Q: What surface of the target does this minibinder cover?

A: It lies across a helix, a neighbouring strand and the loop after that strand, and reaches a second helix. The target is a DUF4276 family protein from Burkholderiaceae. Every structure and binding change here is a computed prediction, not an observation.

Q: The target sequence is: MPKGKVVFIVEGHLEQKFLTEVCNGESKVLKLQNGKTVAATAIAKQVKAQISIIRDPSYVVVLLDREKRPQSSIAFEKEIDAELKKLNFSVPFSVHVPDLMIENWILADVEALKRANLDVDLSKGTEGCHGKRKLDEAYRKKKKKYSEIFDGVPLLKSCSANTIKTVSTSFDRLFTSVSHILGDCYWLQR

The starting binder is: NFVDDEEDPNLFSRMYSLMEKLKYNPSKEAKKLVKLFEKVMETGDADDLKEFRKALKKYLKAQ

Predicted starting complex, target first:
Amino acid sequence: MPKGKVVFIVEGHLEQKFLTEVCNGESKVLKLQNGKTVAATAIAKQVKAQISIIRDPSYVVVLLDREKRPQSSIAFEKEIDAELKKLNFSVPFSVHVPDLMIENWILADVEALKRANLDVDLSKGTEGCHGKRKLDEAYRKKKKKYSEIFDGVPLLKSCSANTIKTVSTSFDRLFTSVSHILGDCYWLQR
Amino acid sequence: NFVDDEEDPNLFSRMYSLMEKLKYNPSKEAKKLVKLFEKVMETGDADDLKEFRKALKKYLKAQ
Repeated sequence: MPKGKVVFIVEGHLEQKFLTEVCNGESKVLKLQNGKTVAATAIAKQVKAQISIIRDPSYVVVLLDREKRPQSSIAFEKEIDAELKKLNFSVPFSVHVPDLMIENWILADVEALKRANLDVDLSKGTEGCHGKRKLDEAYRKKKKKYSEIFDGVPLLKSCSANTIKTVSTSFDRLFTSVSHILGDCYWLQR
Repeated sequence: NFVDDEEDPNLFSRMYSLMEKLKYNPSKEAKKLVKLFEKVMETGDADDLKEFRKALKKYLKAQ
């Protein structure tokens, strides 16, 4: 059911399912139809096209992985921001890029990892590492394969947004941008 | 008719997937649709998307 208020445009199935579940009824969650390494211009054009058919959007959150891109997360966020402005995109918006992927936000909450009995090697930190690989390695120690939907979504839901904010600068930028307009998204308040 | 379902969070992905499928066996009408969609992807322009959606509706009715 659309609220016509805040719209998320995300790259992956983890992001779409997670946000749909934790922001129930408050936002619409759309998916980018791009390859993982498309340029900022292509992303901005697709955001504009997809939002053009949404009734009464009040704010747009663009969320996509850095992954294999040479730019830093903040540099890539700024590139997409600038491209949307060049296109005269008229809806208030913010762009957010986890470093390297949304799984890095899960890694930012060590207590959530402990509760899930996941032995993750974080000796080199959480930001900038390959988050999916780190989780898959921990699951392989338990003779399992990490699933974005069946494992990633519940893990992220079990995390504390306030804990992730203290570790992840990309998440802190997201939190700052949207916490005041997503009051009914309980996950953001914890 | 999925083309007008503004409530479908996967509307754009369905249009994208259909265009990819049409490329493999393109009738004259399918080629025109694919071209219109490619323009939407190149411009991001709402008028181009409106033109594409109208053409897609007509195509789907003819099926």

Where do they meet?

A: In a loop near the binder's N-terminus, the E6 backbone hydrogen-bonds to target K28, E7 forms a salt bridge with that lysine, and N10 hydrogen-bonds to target Q16. In binder helix 1, F12 rests on target Q46, A49 and Q50, while S13 and Y16 lie against target Q33. The backbone of E42 in helix 2 bonds to target K45, and L49 in helix 3 covers target A49 and I53. Each mutant is compared with the template, meaning the best binder so far.

Q: Would S13D/M41L/R53A count as affinity maturation?

A: No, it is predicted to erode affinity. Binder S13 gains a charge beside target Q33, while M41 and R53 lose their light touches or must remake them, on target K45 and Q46 and on I53 respectively. The mutant has no reliable placement, so the three effects cannot be separated.

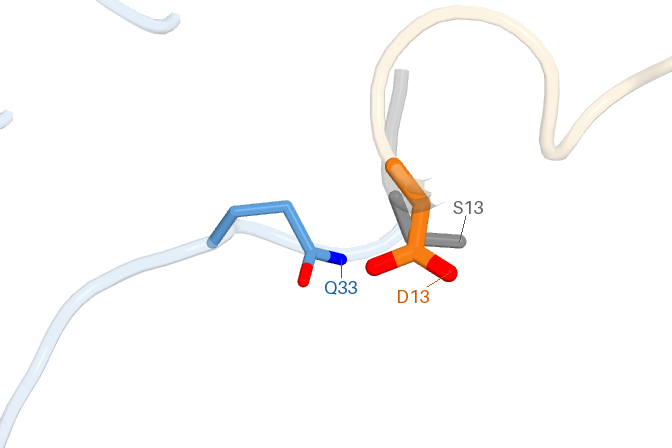
S13D beside target Q33, with the old side chain gray, the new one orange and target residues blue. In every panel, a dashed line is a polar contact in that particular model; some don't hold up in repeat predictions, and the text doesn't count them.

Q: Does N10Y/M41L/E42A damage the interface?

A: Yes, predicted binding suffers, and the docking becomes uncertain. Tyrosine replaces the binder amide that bonds to target Q16. E42 reaches target K45 through its backbone, which alanine could also do, but no single mutation can be blamed here.

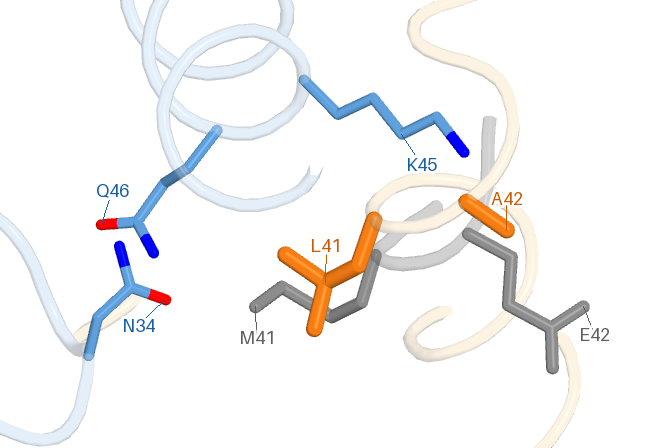
M41L and E42A near target N34, K45 and Q46, overlaid on the template's pose.

Q: Is F12Y expected to keep, gain or lose binding?

A: It is expected to lose binding. The binder's phenyl ring sits on target Q46, A49 and Q50, and one added hydroxyl leaves the mutant without a dependable fit. Perhaps that polar group has no room or no partner there.

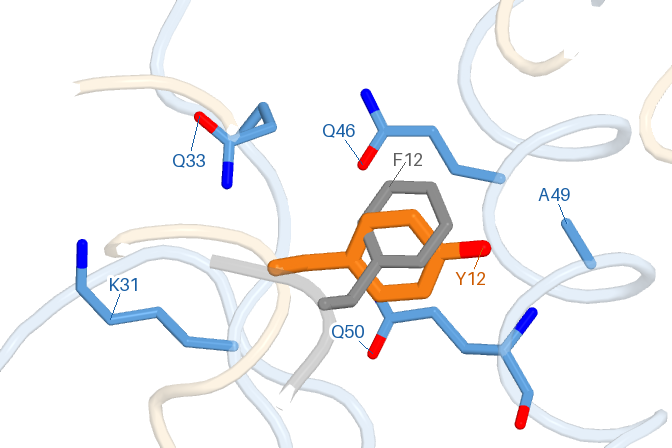
F12Y among target K31, Q33, Q46, A49 and Q50.

Q: Would Y16H/E42D/G44A be a step backward?

A: Yes, modelled binding worsens. The binder ring against target Q33 shrinks, the acid at 42 shortens, and a loop glycine skimming target K45, K48 and A49 gains a methyl group. Glycine permits turns that alanine resists, but without a settled pose that explanation is a guess.

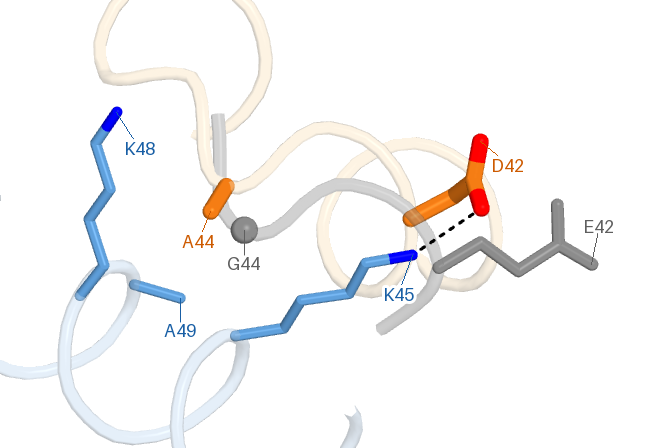
G44A and E42D near target K45, K48 and A49.

Q: Good or bad for binding: A46L?

A: Bad, by prediction. Binder A46 in helix 3 only grazes target S52, and the leucine version finds no convincing position. The spot may be too tight, or too polar, for a large hydrocarbon side chain.

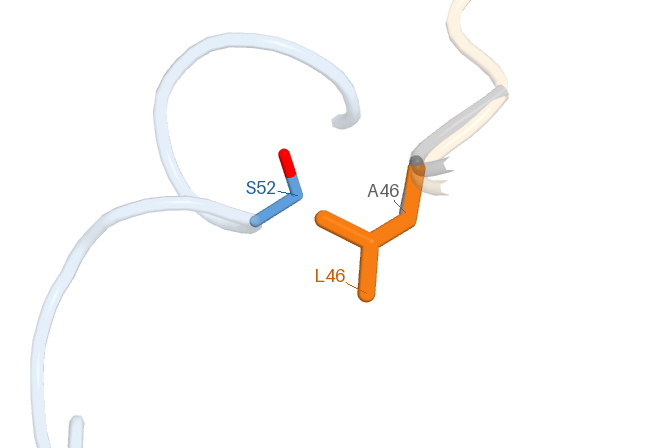
A46L beside target S52, superposed on the template's pose.

Q: Does Y16F/A46D/R53Q mature affinity?

A: No, computed affinity falls. The binder loses a hydroxyl near target Q33, gains an acid near target S52 and gives up a long cation near target I53. The resulting complex is poorly defined. Enlarging position 46 again could contribute, though this mutant does not isolate it.

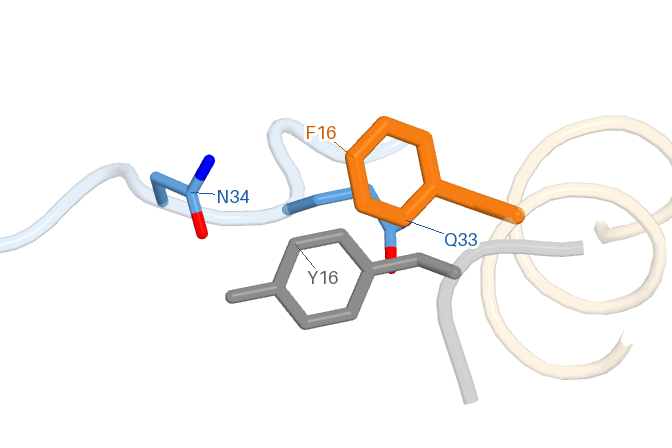
Y16F near target Q33 and N34.

Q: Does Y16G/E42A/L49V harm the interface?

A: No, it is predicted to benefit binding, and it becomes the template. Binder G16 now hardly reaches target Q33, A42 keeps the backbone bond to target K45, and V49 holds target A49 but releases I53.

Elsewhere, binder P9 gains a backbone-to-backbone hydrogen bond with target K31, F12 shifts from target Q46 to I53, and M41 settles on target Q46. Smaller side chains may let the binder reseat itself, but the credit belongs to the set. E42A also appeared in a weaker mutant, so it is no guarantee by itself.

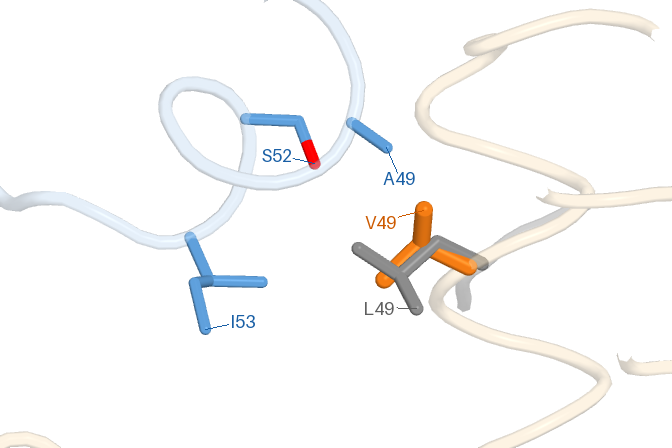
L49V near target A49, S52 and I53.

Q: Should P9K/L11E/S13D keep, gain or lose binding?

A: It is predicted to lose a great deal. Three charges enter the binder around the start of helix 1. One replaces the rigid proline whose backbone bonds to target K31, and the others replace residues that brush target I53 and Q33. No clear binding mode remains, and any of the three could be responsible.

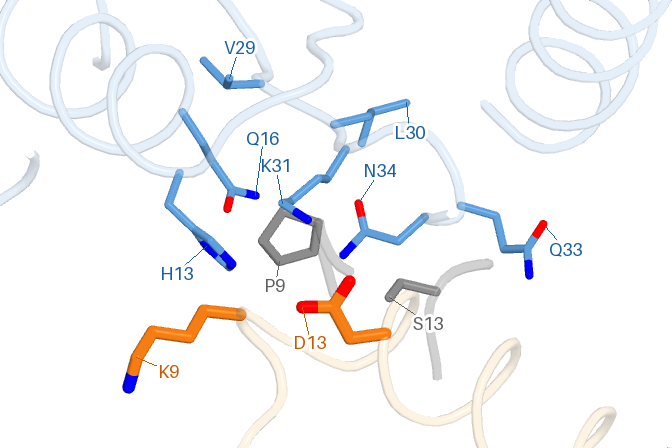
P9K and S13D on the template's pose, with target H13, Q16, V29, L30, K31, Q33 and N34.

Q: Is N10Y alone a step backward?

A: Yes, a large one in the model. Binder N10 hydrogen-bonds to target Q16, and with tyrosine the binder cannot be placed with confidence. A bulky ring probably fits badly where a compact amide sits, which may also explain the earlier loss with N10Y.

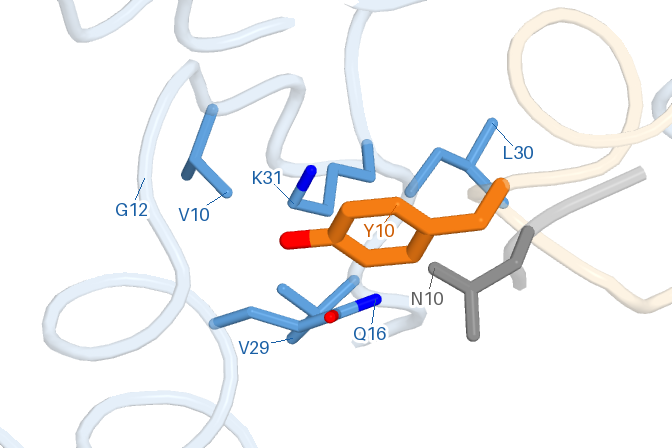
N10Y overlaid on the template's pose, with target V10, G12, Q16, V29, L30 and K31.

Q: Good or bad for binding: S13D alone?

A: Very bad, the prediction says, with no stable placement. Binder S13 only just meets target Q33 in this template, so lost contact hardly explains it. A carboxylate may be costly to shield from water there, which would fit all three mutants carrying S13D.

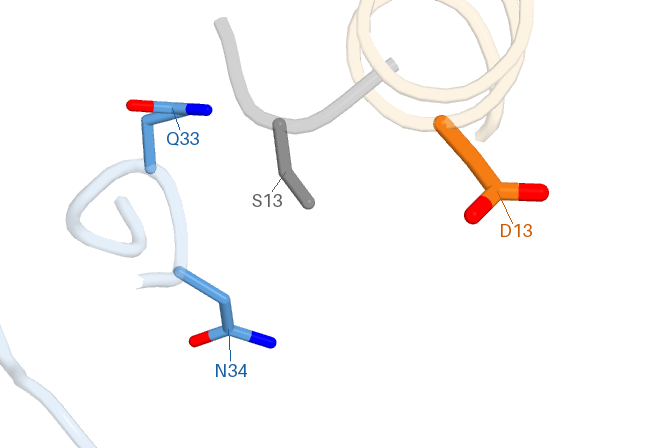
S13D near target Q33 and N34, superposed on the template's pose.

Q: Would E7R/N10R/A46Q be affinity-maturing?

A: No, predicted affinity drops sharply and the pose is unresolved. The binder acid paired with target K28 becomes a base, the amide bonded to target Q16 becomes a long arginine, and the alanine near target S52 grows. Positions 10 and 46 have each already resisted a larger residue, so the charge reversal need not be the cause.

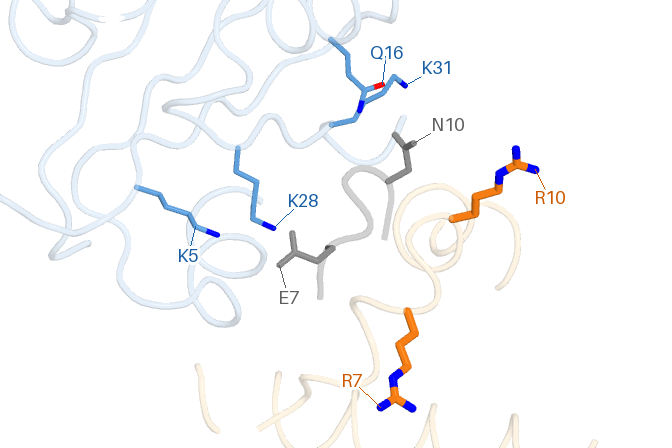
E7R and N10R on the template's pose, with target K5, Q16, K28 and K31.

Q: Does E7K alone damage the interface?

A: No, computed binding improves, and the template takes on E7K. The salt bridge to target K28 disappears, and binder K7 only skims target E26 and K28. Binder P9 now leans on target Q16 and moves its backbone bond from target K31 to V29. Binder N10 loses its bond to target Q16, and F12 leaves target I53.

Releasing the salt bridge may let the loop lie better along the target strand. Since the arginine mutant fared poorly, albeit with two other mutations, this establishes no general preference for positive charge.

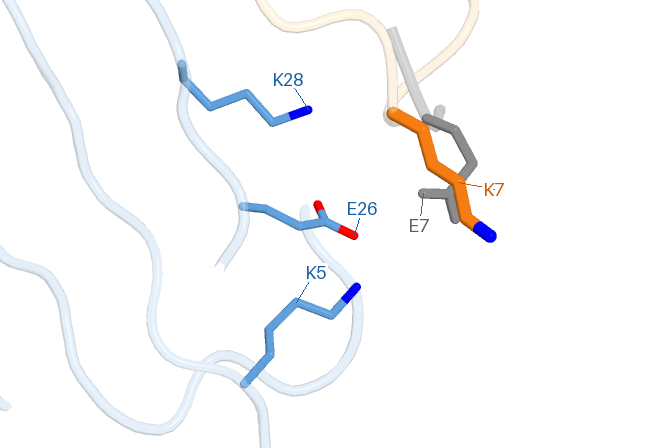
E7K near target K5, E26 and K28.

Q: Is E6D/A42L/V49I likely to keep, gain or lose binding?

A: It is predicted to lose heavily, with no trustworthy pose. Binder E6 and A42 bond to target K28 and K45 through their backbones, so different side chains could disturb them indirectly. V49, against target A49, gains a carbon. Restoring bulk at 42 and 49 might undo the earlier reseating, but the shorter acid at 6 could matter too.

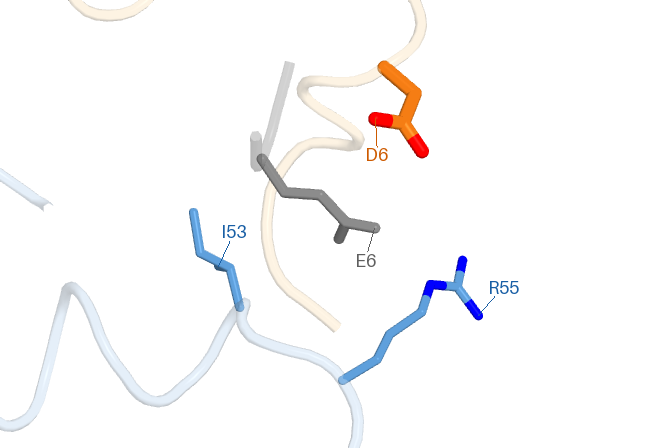
E6D overlaid on the template's pose, with target I53 and R55.

Q: Would D8E/P9Y/D45E set the binder back?

A: Yes, modelled binding is far worse and the arrangement is uncertain. Binder D8 lightly touches target K28, P9 engages target Q16 and V29, and loop residue D45 now forms a salt bridge with target K48. Both acids keep their charge but lengthen, while tyrosine removes proline's restraint on the backbone. Either kind of change could misalign a loop.

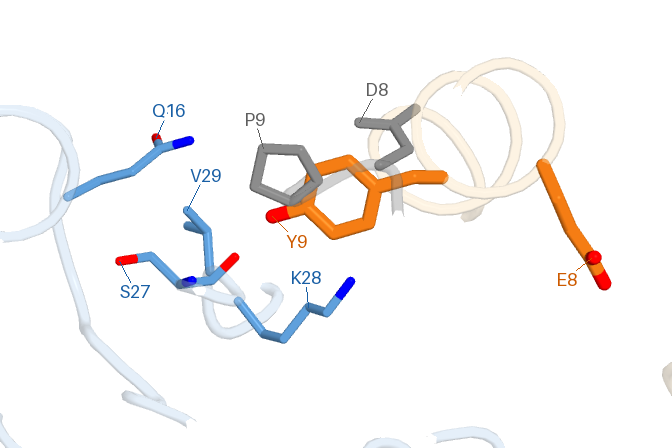
P9Y and D8E on the template's pose, with target Q16, S27, K28 and V29.

Q: Good or bad for binding: G44A/D45N/A46E?

A: Strongly bad, as computed, and no firm pose emerges. In the template, binder G44 makes a backbone-to-backbone bond with target A49. Alanine may strain that turn, asparagine removes the charge paired with target K48, and glutamate adds bulk beside target S52. Their shares are unknown.

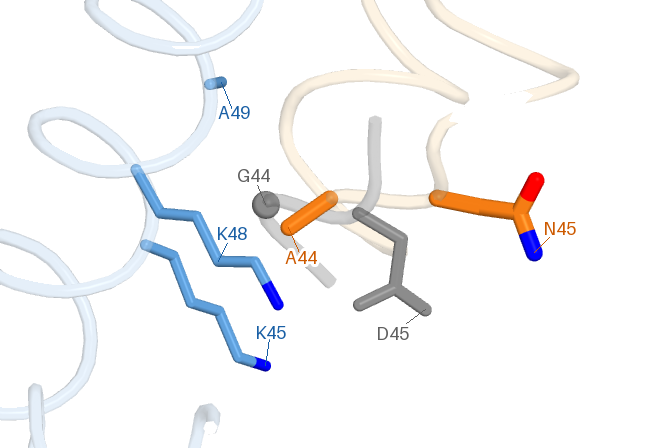
G44A and D45N near target K45, K48 and A49.

Q: Does M41L alone mature affinity?

A: Yes, it is predicted to, and it joins the template. Binder M41 in helix 2 presses on target K31 and Q46, whereas leucine merely brushes target K45. Less contact does not explain a gain, though a shorter side chain may ease seating. The earlier losses with M41L involved other mutations and a different template.

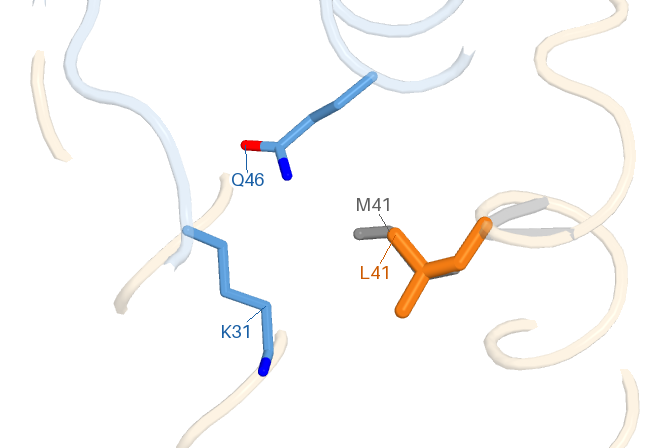
M41L near target K31 and Q46.

Q: Which design is best overall?

A: The one carrying E7K/Y16G/M41L/E42A/L49V. It is predicted to bind far better than the start, with a confidently modelled interface.

Its sequence is: NFVDDEKDPNLFSRMGSLMEKLKYNPSKEAKKLVKLFEKVLATGDADDVKEFRKALKKYLKAQ

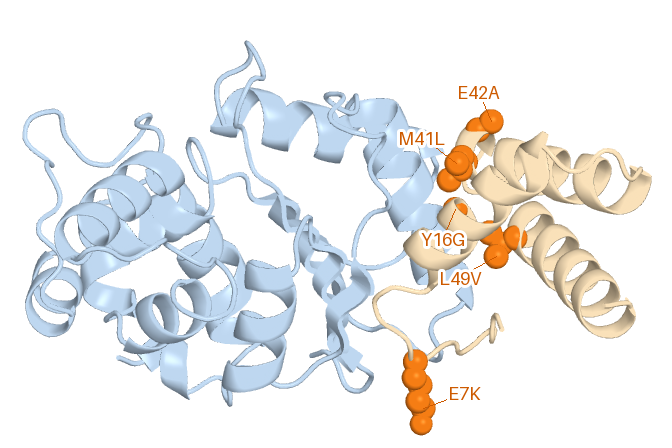
The final complex, with the target pale blue, the binder pale orange and side chains that differ from the start as orange spheres.

Q: What does this target want from a binder?

A: The predictions favor a close fit held by backbone hydrogen bonds, from binder E6 to target K28, P9 to V29, A42 to K45 and G44 to A49. Binder P9 also rests on target Q16, F12 on A49 and Q50, F37 on K31, V49 on A49 and R53 on I53, while D45 pairs with K48.

On the binder, they favor phenylalanine at 12, compact neutral residues at 10, 13 and 46, lysine over glutamate at 7, and leucine at 41 in this setting. Smaller residues at 16, 42 and 49 are supported only as a group. Keeping P9, G44 and D45 looks prudent, although none is tested alone. The clearest things to avoid are tyrosine at 10 or 12, aspartate at 13 and leucine at 46.